# A minibinder for a plant AAA+ lid domain

Target, an AAA ATPase AAA+ lid domain-containing protein from Pentapetalae (possibly a single domain of it): MHSGRLDRKIEFPHPTKEAIAWILQIHSRKMNVHPDVNFEELGRSTDDFNGAQLKAVCAEVGMLALRRDASEENHEDFNEGIIQVQAKKKASLHYYA

Starting binder, 90 residues: SEYKRILMEPTITILETAVMRAEDKGDKAMARELKRALRFARYVKRYSMSKRNFRRLARMMFRIVRKLERKGELEPAKHIRESADKLLAQ

Here is the predicted structure of the unmutated complex.
């Protein structure tokens, strides 16, 4: 049953997109972050991610920057990191039968 | 239930993020308080997700919020306050 009242009243267990942006920002500070990284946009792109997935994104981003021999994480690293975590999420749903 | 455990994930993530930030700033007293709240949040998630425990956790978090606000650290205070409000709404 879908209800507009329920949708407006129910807060899902995921962090808000504003909180996600803050989480990504704090957890990515282990490495320099390029000033062009738009954490608000990243928060919108990951609004269904839980905290473990957000931490996984930050770990993947660091690895991607290191692989391209960079001293800074850029926005493309974050987009690719999100894709990598999404790919693992899909693989888990098709989990070893 | 697993759904109840999932309901605590945002609170735990926010507290973990706040701990990391406090440690990065060298604020040992704040990190200690946040870790105490984090340990209780993990206890609540694993063993006892009652309204009483949600209220107790929220009180711990509001105390931290007031200290952060007095220090002018408004961004972490905002996220912790919103999380505590969601606990009270449960």
């Amino acid at each position: 049953m879908h209800s507009g009242r329920l949708d407006r009243k129910i807060e899902f267990p995921h962090p808000t997109k504003e909180a996600i942006a803050w989480i990504l920002q704090i957890h990515s500070r282990k490495m320099n972050v390029h000033p062009d990284v738009n954490f608000e946009e990243l928060g919108r792109s990951t609004d269904d991610f839980n905290g473990a997935q957000l931490k996984a994104v930050c770990a993947e981003v660091g690895m991607l920057a290191l692989r391209r021999d960079a001293s800074e994480e850029n926005h493309e690293d974050f987009n690719e990191g999100i894709i990598q975590v999404q790919a693992k999420k899909k693989a888990s749903l098709h989990y070893y039968a | 239930s697993e759904y109840k455990r999932i309901l605590m994930e945002p609170t735990i993530t926010i507290l973990e993020t706040a701990v990391m930030r406090a440690e990065d700033k060298g604020d040992k007293a704040m990190a200690r308080e946040l870790k105490r709240a984090l340990r209780f949040a993990r206890y609540v998630k694993r063993y006892s997700m009652s309204k009483r425990n949600f209220r107790r956790l929220a009180r711990m978090m509001f105390r931290i919020v007031r200290k952060l606000e007095r220090k002018g650290e408004l961004e972490p205070a905002k996220h912790i306050r919103e999380s505590a409000d969601k606990l009270l709404a449960q």

The site on the target combined a helical face, made of E18, A19, W22, I23, I26 and H27, with the loop before it, E11 to P15. It also took in R29 and K30 just beyond the helix, and N50 and G51 further along the chain. The binder's helix 1 ran from the target's loop across the helical face, while helix 4 brought binder residues E75, P76 and H79 against the target's W22.

Every structure and outcome here was computed, and none was measured in an assay. Each step was made on the best design up to that point, called the parent, and compared with it.

## Helices 1 and 4 of the binder

Under the first substitution, E16->P in helix 1, the interface was predicted to become weaker. Binder E16 had formed a salt bridge with target K55, whereas the proline found no stable partner. Binder T13 and K86 gained contacts with the target's loop, but T13, T17 and M20 lost contacts with its helical face. Proline lacks a backbone NH and tends to distort a helix, so the cost may have been structural as much as electrostatic. The starting design remained the parent.

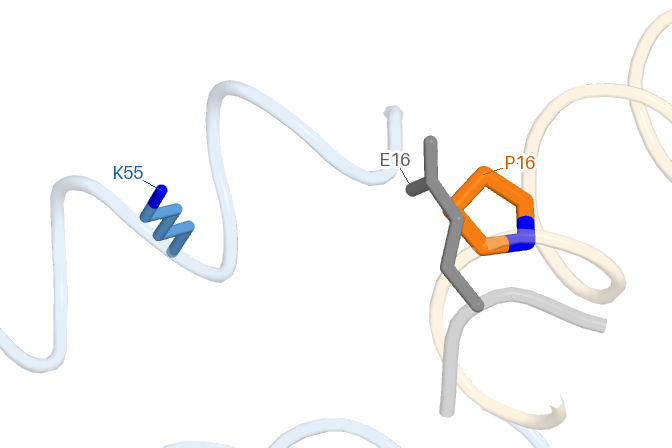
Binder E16->P beside target K55, with the old side chain in gray, the new one in orange and target residues in blue. These views use one predicted model apiece and draw its polar contacts as dashes; only those that persist from model to model count as bonds in the text.

The predicted verdict on E75->L, in helix 4, was that binding held steady. The leucine lay against target W22, as the glutamate had. Elsewhere, binder I6 reached target F12 and binder R21 left target I26. A nonpolar side chain is a natural neighbor for an indole, but it brought no clear advantage here and was not kept.

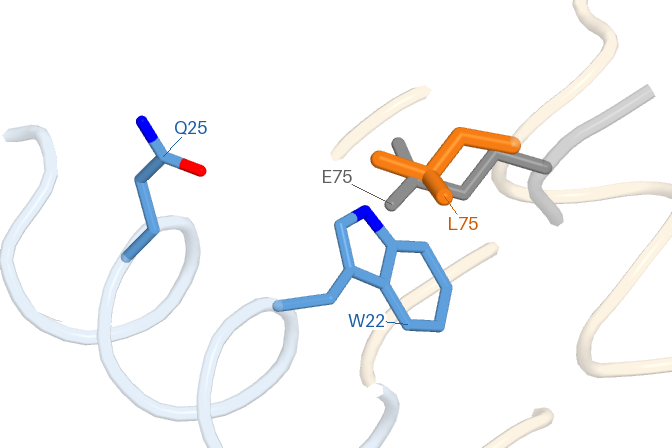
Binder E75->L with target W22 and Q25.

The next step was I6->V, and modelled affinity was maintained. Valine, one carbon shorter, still met target P13. Binder Y3 picked up that proline as binder P10 let go of it, suggesting that neighboring side chains could share the job of covering it. The parent kept I6.

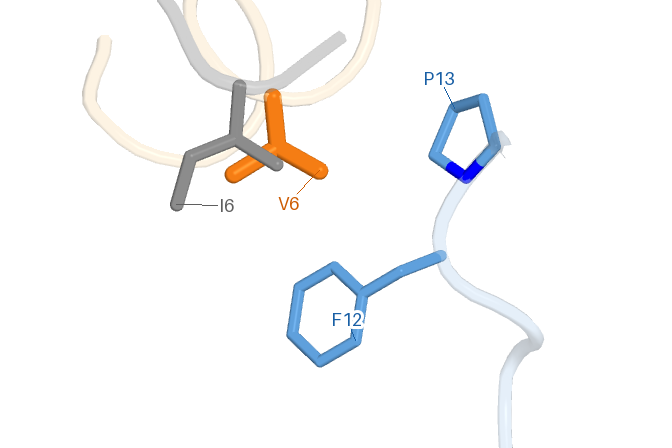
Binder I6->V with target F12 and P13.

Taken together, I14->W and H79->F seemed to hurt predicted binding badly. Binder I14 had rested against target W22 and I23, and binder H79 against target E18, A19 and W22. With both replaced, the binder could not be placed reliably, so there were no new contacts to read. Larger rings converging on the same tryptophan may have crowded it, though neither substitution could be blamed individually. Both were dropped.

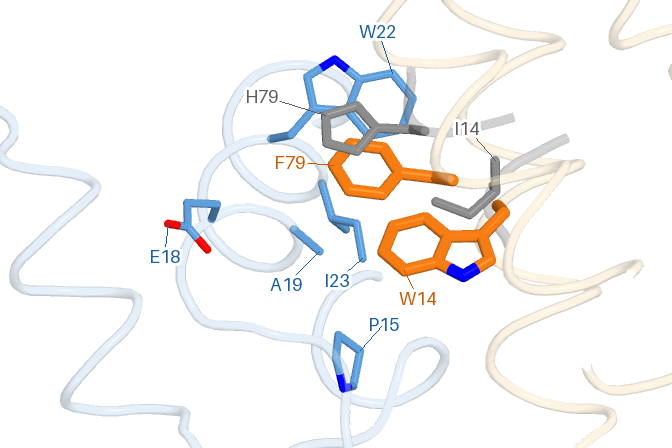
Binder I14->W and H79->F with target P15, E18, A19, W22 and I23.

The pair L7->I and M20->F was expected to leave binding about unchanged. At binder position 7, isoleucine only grazed the target P13 that leucine had covered. At position 20, phenylalanine kept methionine's contacts with target I26 and H27 and extended to K30. A small loss and a small gain may have cancelled, or neither may have mattered. The parent stayed as it was.

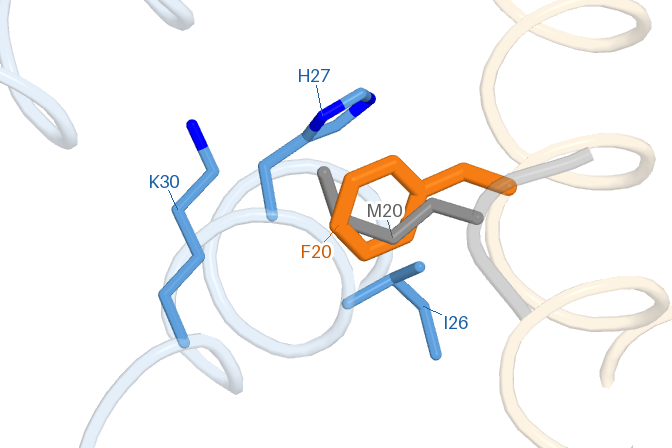
Binder M20->F with target I26, H27 and K30.

## The target's helical face

The predicted effect of R21->L, in helix 1, was stronger binding. Binder R21 had leaned on target I26, while the leucine just brushed W22 and I26. Binder I14 also loosened from target W22 and I23, and binder M20 from I26, so the contacts did not explain the gain. Possibly a compact, helix-favoring nonpolar residue suited this hydrophobic patch better than a flexible cation, particularly with target R29 and K30 in the vicinity. This design became the parent.

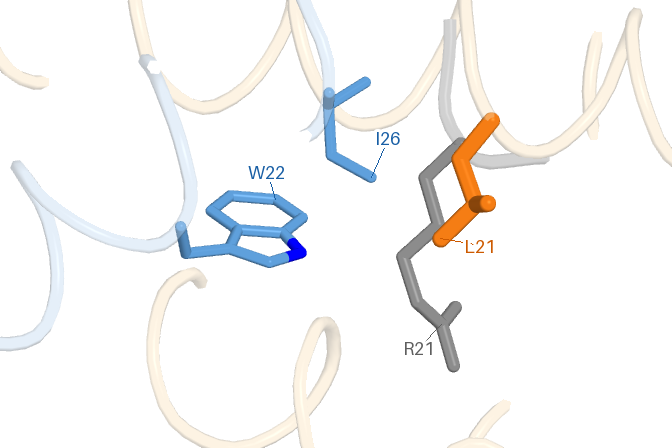
Binder R21->L with target W22 and I26.

With E75->I on the new parent, the modelled interface became neither stronger nor weaker. Isoleucine took over the contact with target W22, and binder I14 settled back against target W22 and I23. That extra packing did not translate into a clear benefit, and the parent kept E75.

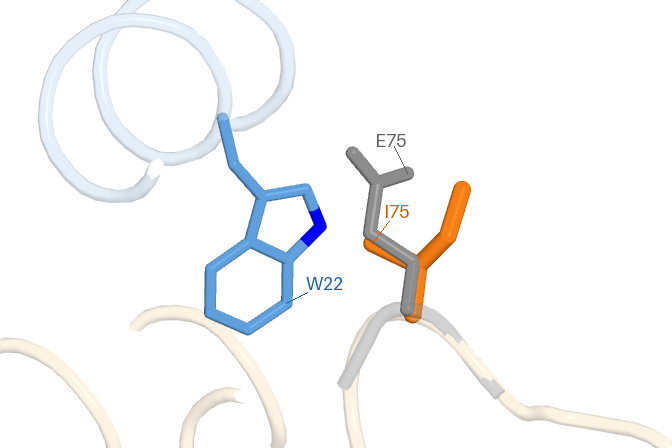
Binder E75->I with target W22.

For M20->D, the computed verdict was worse binding. Binder M20 had lain against target H27, but the aspartate made only glancing contact with H27, R29 and K55. Binder T17 lost H27 too, although L21 moved onto target I26. Despite the basic residues nearby, no salt bridge appeared. A short carboxylate is costly to desolvate and probably could not replace the nonpolar surface offered by methionine or phenylalanine. It was not carried forward.

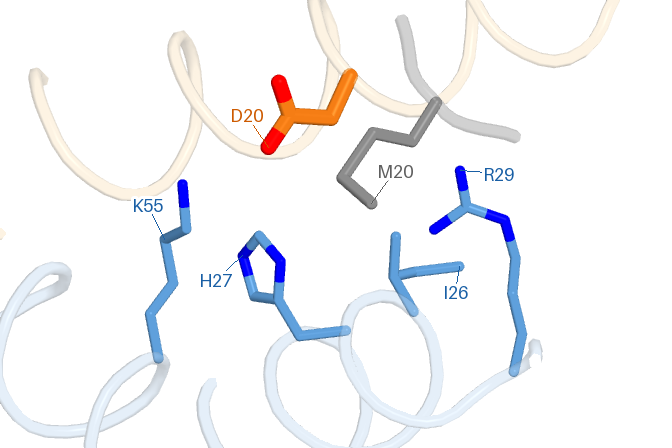
Binder M20->D with target I26, H27, R29 and K55.

Next came T13->R, and predicted affinity fell sharply. Binder T13 had nestled against target I23 and G51, and with arginine there the complex had no dependable arrangement. Glycine lets a partner come very close to the backbone, so this spot probably had little room for a long side chain, let alone a charged one near target K55. The threonine stayed.

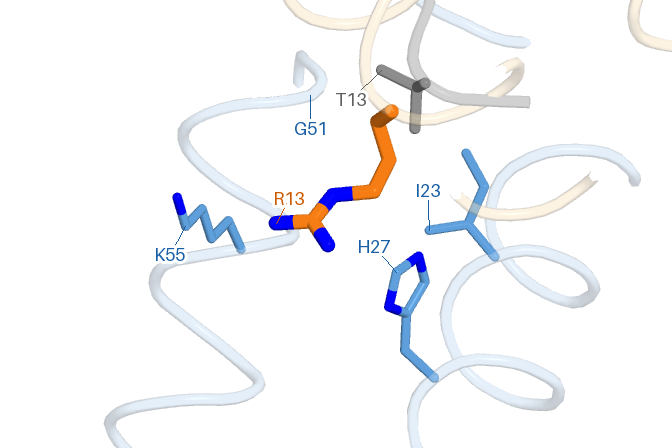
Binder T13->R with target I23, H27, G51 and K55.

E75->T looked neutral for binding in the model. Threonine touched target W22 as glutamate had, and nothing else shifted. On this parent, then, an acidic, a nonpolar and a small polar side chain had all served about equally at binder position 75. The parent was unchanged.

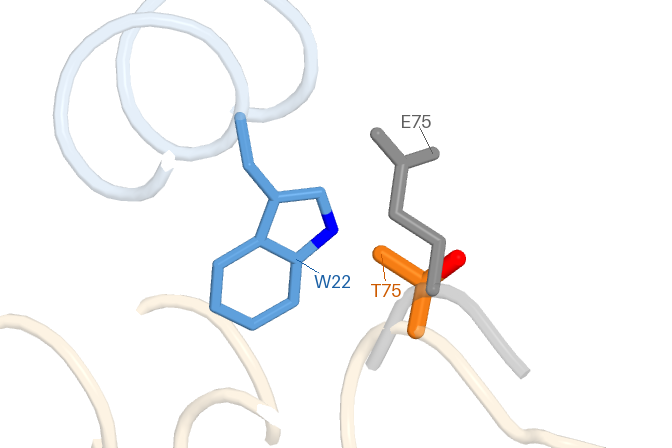
Binder E75->T with target W22.

## From the target's loop to its helix

I6->Y was predicted to leave binding much as it was. Binder I6 had contacted target F12 and P13, and tyrosine kept only P13. Binder Y3 gained target E11 and binder L21 gained target I26, while binder L7 lost P13. Since both valine and tyrosine had been tolerated, position 6 appeared to be a loose fit. Isoleucine was retained.

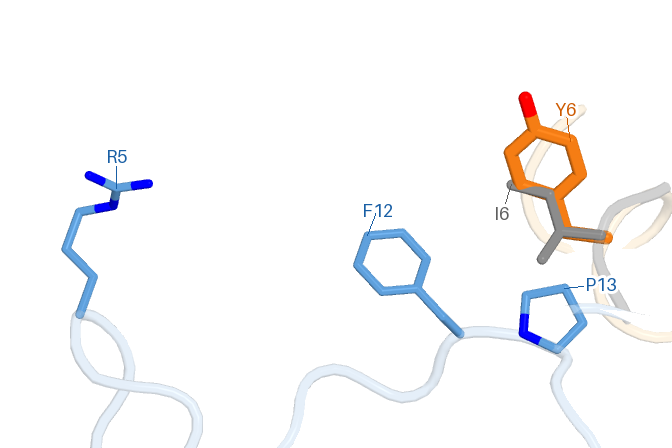
Binder I6->Y with target R5, F12 and P13.

The expected effect of combining E16->W with L21->M was much weaker binding. The parent's salt bridge from binder E16 to target K55 was no longer possible, and the leucine beside target W22 and I26 was gone. The model gave no trustworthy placement from which to judge the new side chains. A bulky tryptophan may have obstructed the approach of helix 1, but its effect could not be separated from the methionine's. Neither was kept.

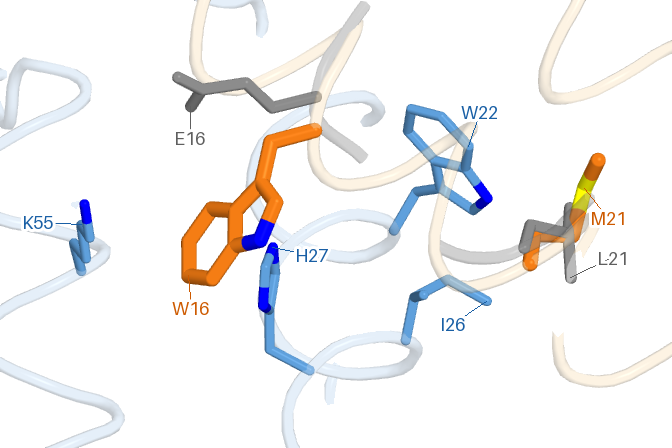
Binder E16->W and L21->M with target W22, I26, H27 and K55.

Under P10->S together with E16->K, the interface was predicted to become stronger. Serine kept the contacts of binder P10 with target H14 and P15, while lysine gave up the salt bridge to target K55 and found no lasting replacement. Binder Y3 exchanged its packing against target I10 for a hydrogen bond to that residue's backbone and reached target E11. Binder I6 gained target H14, and binder L7 lost target P13.

Removing a proline may have let helix 1 sit better along the loop, although the credit could not be assigned to either substitution. The salt bridge was evidently dispensable here, which made helix distortion the more plausible reading of E16->P. Both substitutions entered the parent.

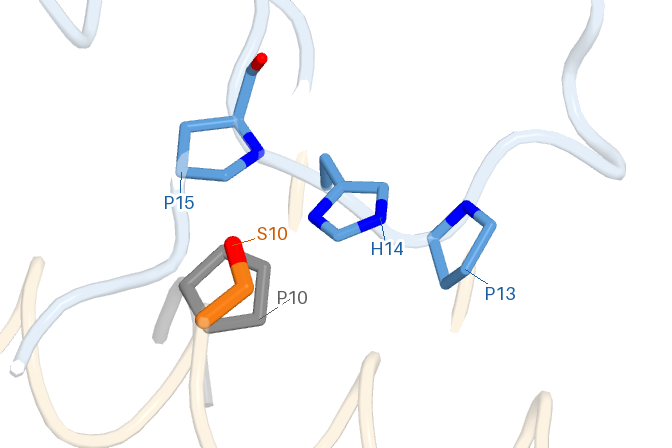
Binder P10->S with target P13, H14 and P15.

The modelled verdict on S10->I was far worse binding. The binder's new isoleucine added target P13 to the H14 and P15 contacts of serine, and binder E2, I6 and L7 made new contacts with the loop. However, binder Y3 lost its backbone hydrogen bond, I6 left target H14, and T17 left target I23. The branched side chain may have acted as a wedge, shifting the helix even as it touched more of the target. Serine stayed.

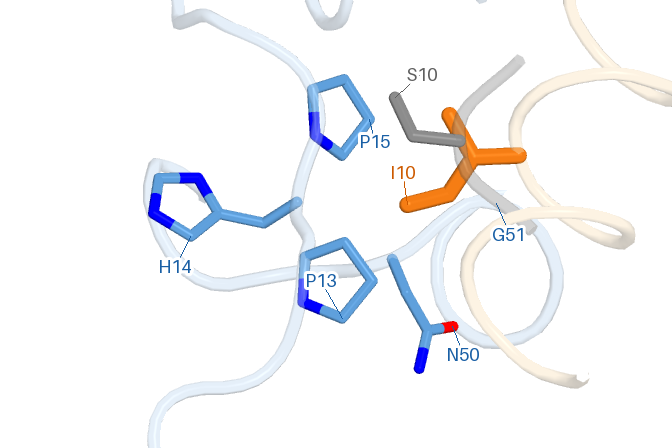
Binder S10->I with target P13, H14, P15, N50 and G51.

I14->M and L21->K came next, and computed affinity dropped steeply. Binder I14 had only skimmed target W22 and I23, whereas methionine lay properly against W22. The lysine at binder position 21 lost leucine's light touch on W22 and stayed only marginally in reach of I26. These small changes hardly accounted for so large a loss. Returning a positive charge to position 21 was a plausible cause, given the earlier R21->L result, but the methionine could equally have contributed. The pair was discarded.

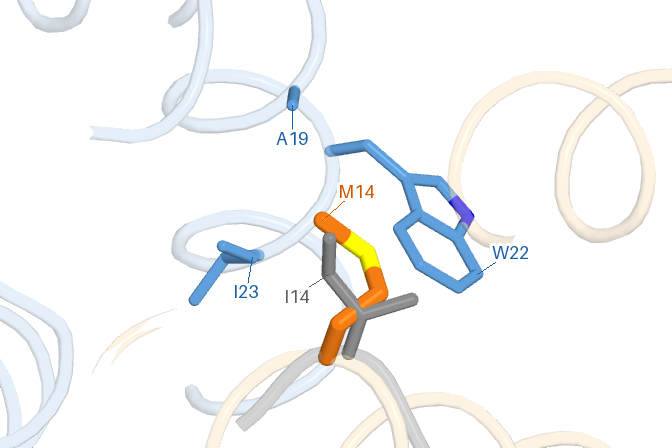
Binder I14->M with target A19, W22 and I23.

S10->L appeared to do severe harm to predicted binding. Leucine reached beyond serine's partners, target H14 and P15, to P13 and N50, and binder I6 and L7 gained target F12 and P13, respectively. Meanwhile, binder Y3 and K86 lost their hydrogen bonds to the backbone of target I10 and F12, and binder I6 again left H14. With isoleucine and leucine behaving alike, bulk at this position seemed a likelier problem than the branching pattern. The parent kept S10.

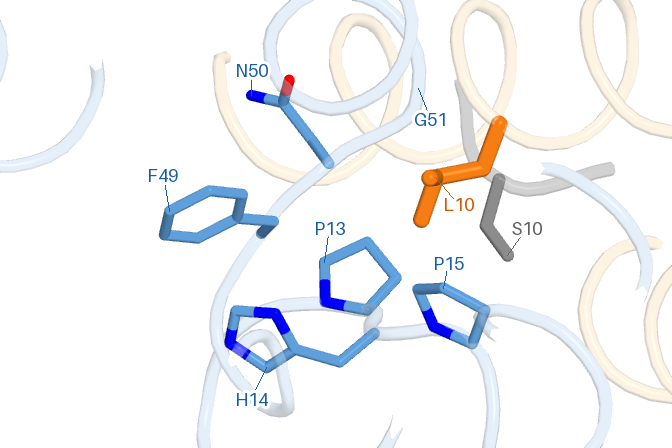
Binder S10->L with target P13, H14, P15, F49, N50 and G51.

Y3->A, near the start of helix 1, was expected to weaken binding. Binder Y3 had hydrogen-bonded to the backbone of target I10 and lain across target E11 and P13. Alanine retained only a faint touch on P13. The simplest inference was that the tyrosine helped hold this end of the helix to the loop, and it was retained.

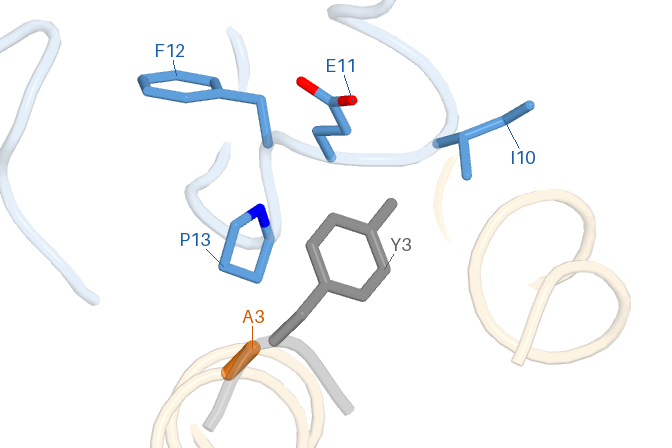
Binder Y3->A with target I10, E11, F12 and P13.

On the parent now carrying S10 and K16, the predicted effect of E75->I was stronger binding. Isoleucine once more replaced glutamate against target W22, and the other changes were at the loop. Binder E2 and I6 gained target F12, and binder L7 regained P13. Binder Y3 lost target E11 and its hydrogen bond, and K86 lost its hydrogen bond too, so those bonds were apparently not essential.

A nonpolar side chain suits the indole, but the same substitution had been neutral earlier. Its benefit therefore seemed to depend on the rest of the binder, in a way the local contact did not explain. It was kept.

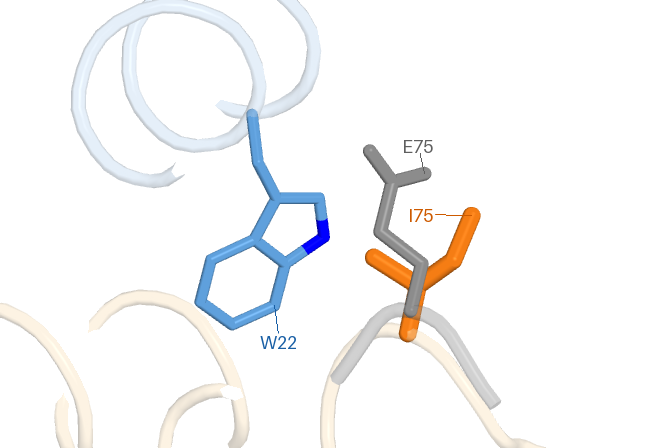
Binder E75->I with target W22.

## The assembled interface

The best design overall carried P10->S, E16->K, R21->L and E75->I: SEYKRILMESTITILKTAVMLAEDKGDKAMARELKRALRFARYVKRYSMSKRNFRRLARMMFRIVRKLERKGELIPAKHIRESADKLLAQ

It was predicted to bind far better than the starting design, and its interface was modelled with confidence.

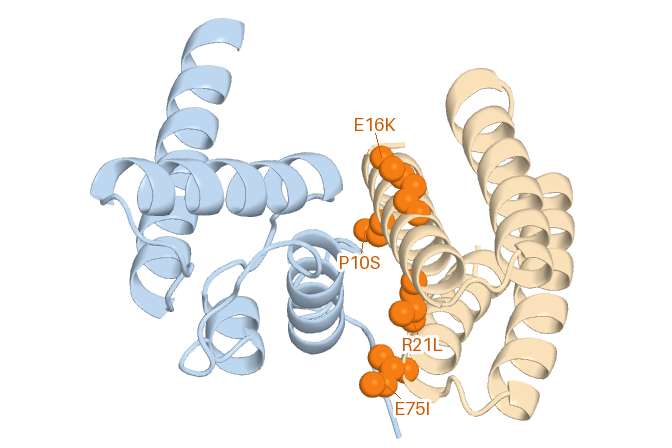
The whole final complex, with the target in pale blue, the binder in pale orange and the side chains that differ from the start as orange spheres.

Along the target's loop, the predictions favored covering F12, P13 and H14 with the aromatic and aliphatic side chains of binder Y3, I6 and L7. Position 3 did better with tyrosine than alanine, whereas position 6 accepted a range of sizes. Position 10 favored a small residue over isoleucine or leucine, and its serine ended up against target P15, hydrogen-bonded to the backbone of P13.

On the helical face, the predictions favored keeping the compact binder T13, rather than arginine, against target I23 and G51. They also preferred a large nonpolar residue to aspartate at position 20, beside target I26 and H27, and leucine to arginine at position 21. Binder T17 spanned target W22, I23, I26 and H27, and binder D24 formed a salt bridge with target R29, but neither was varied. Helix 4 met W22 through I75, P76 and H79, with isoleucine preferred only in the last background.

The predictions argued against proline at binder position 16, though they did not require a salt bridge there. They also counselled caution, from paired substitutions only, about adding bulk at positions 14, 16 and 79 or a positive charge at 21. Overall, they favored small side chains where helix 1 ran closest to the target, with nonpolar cover on either side.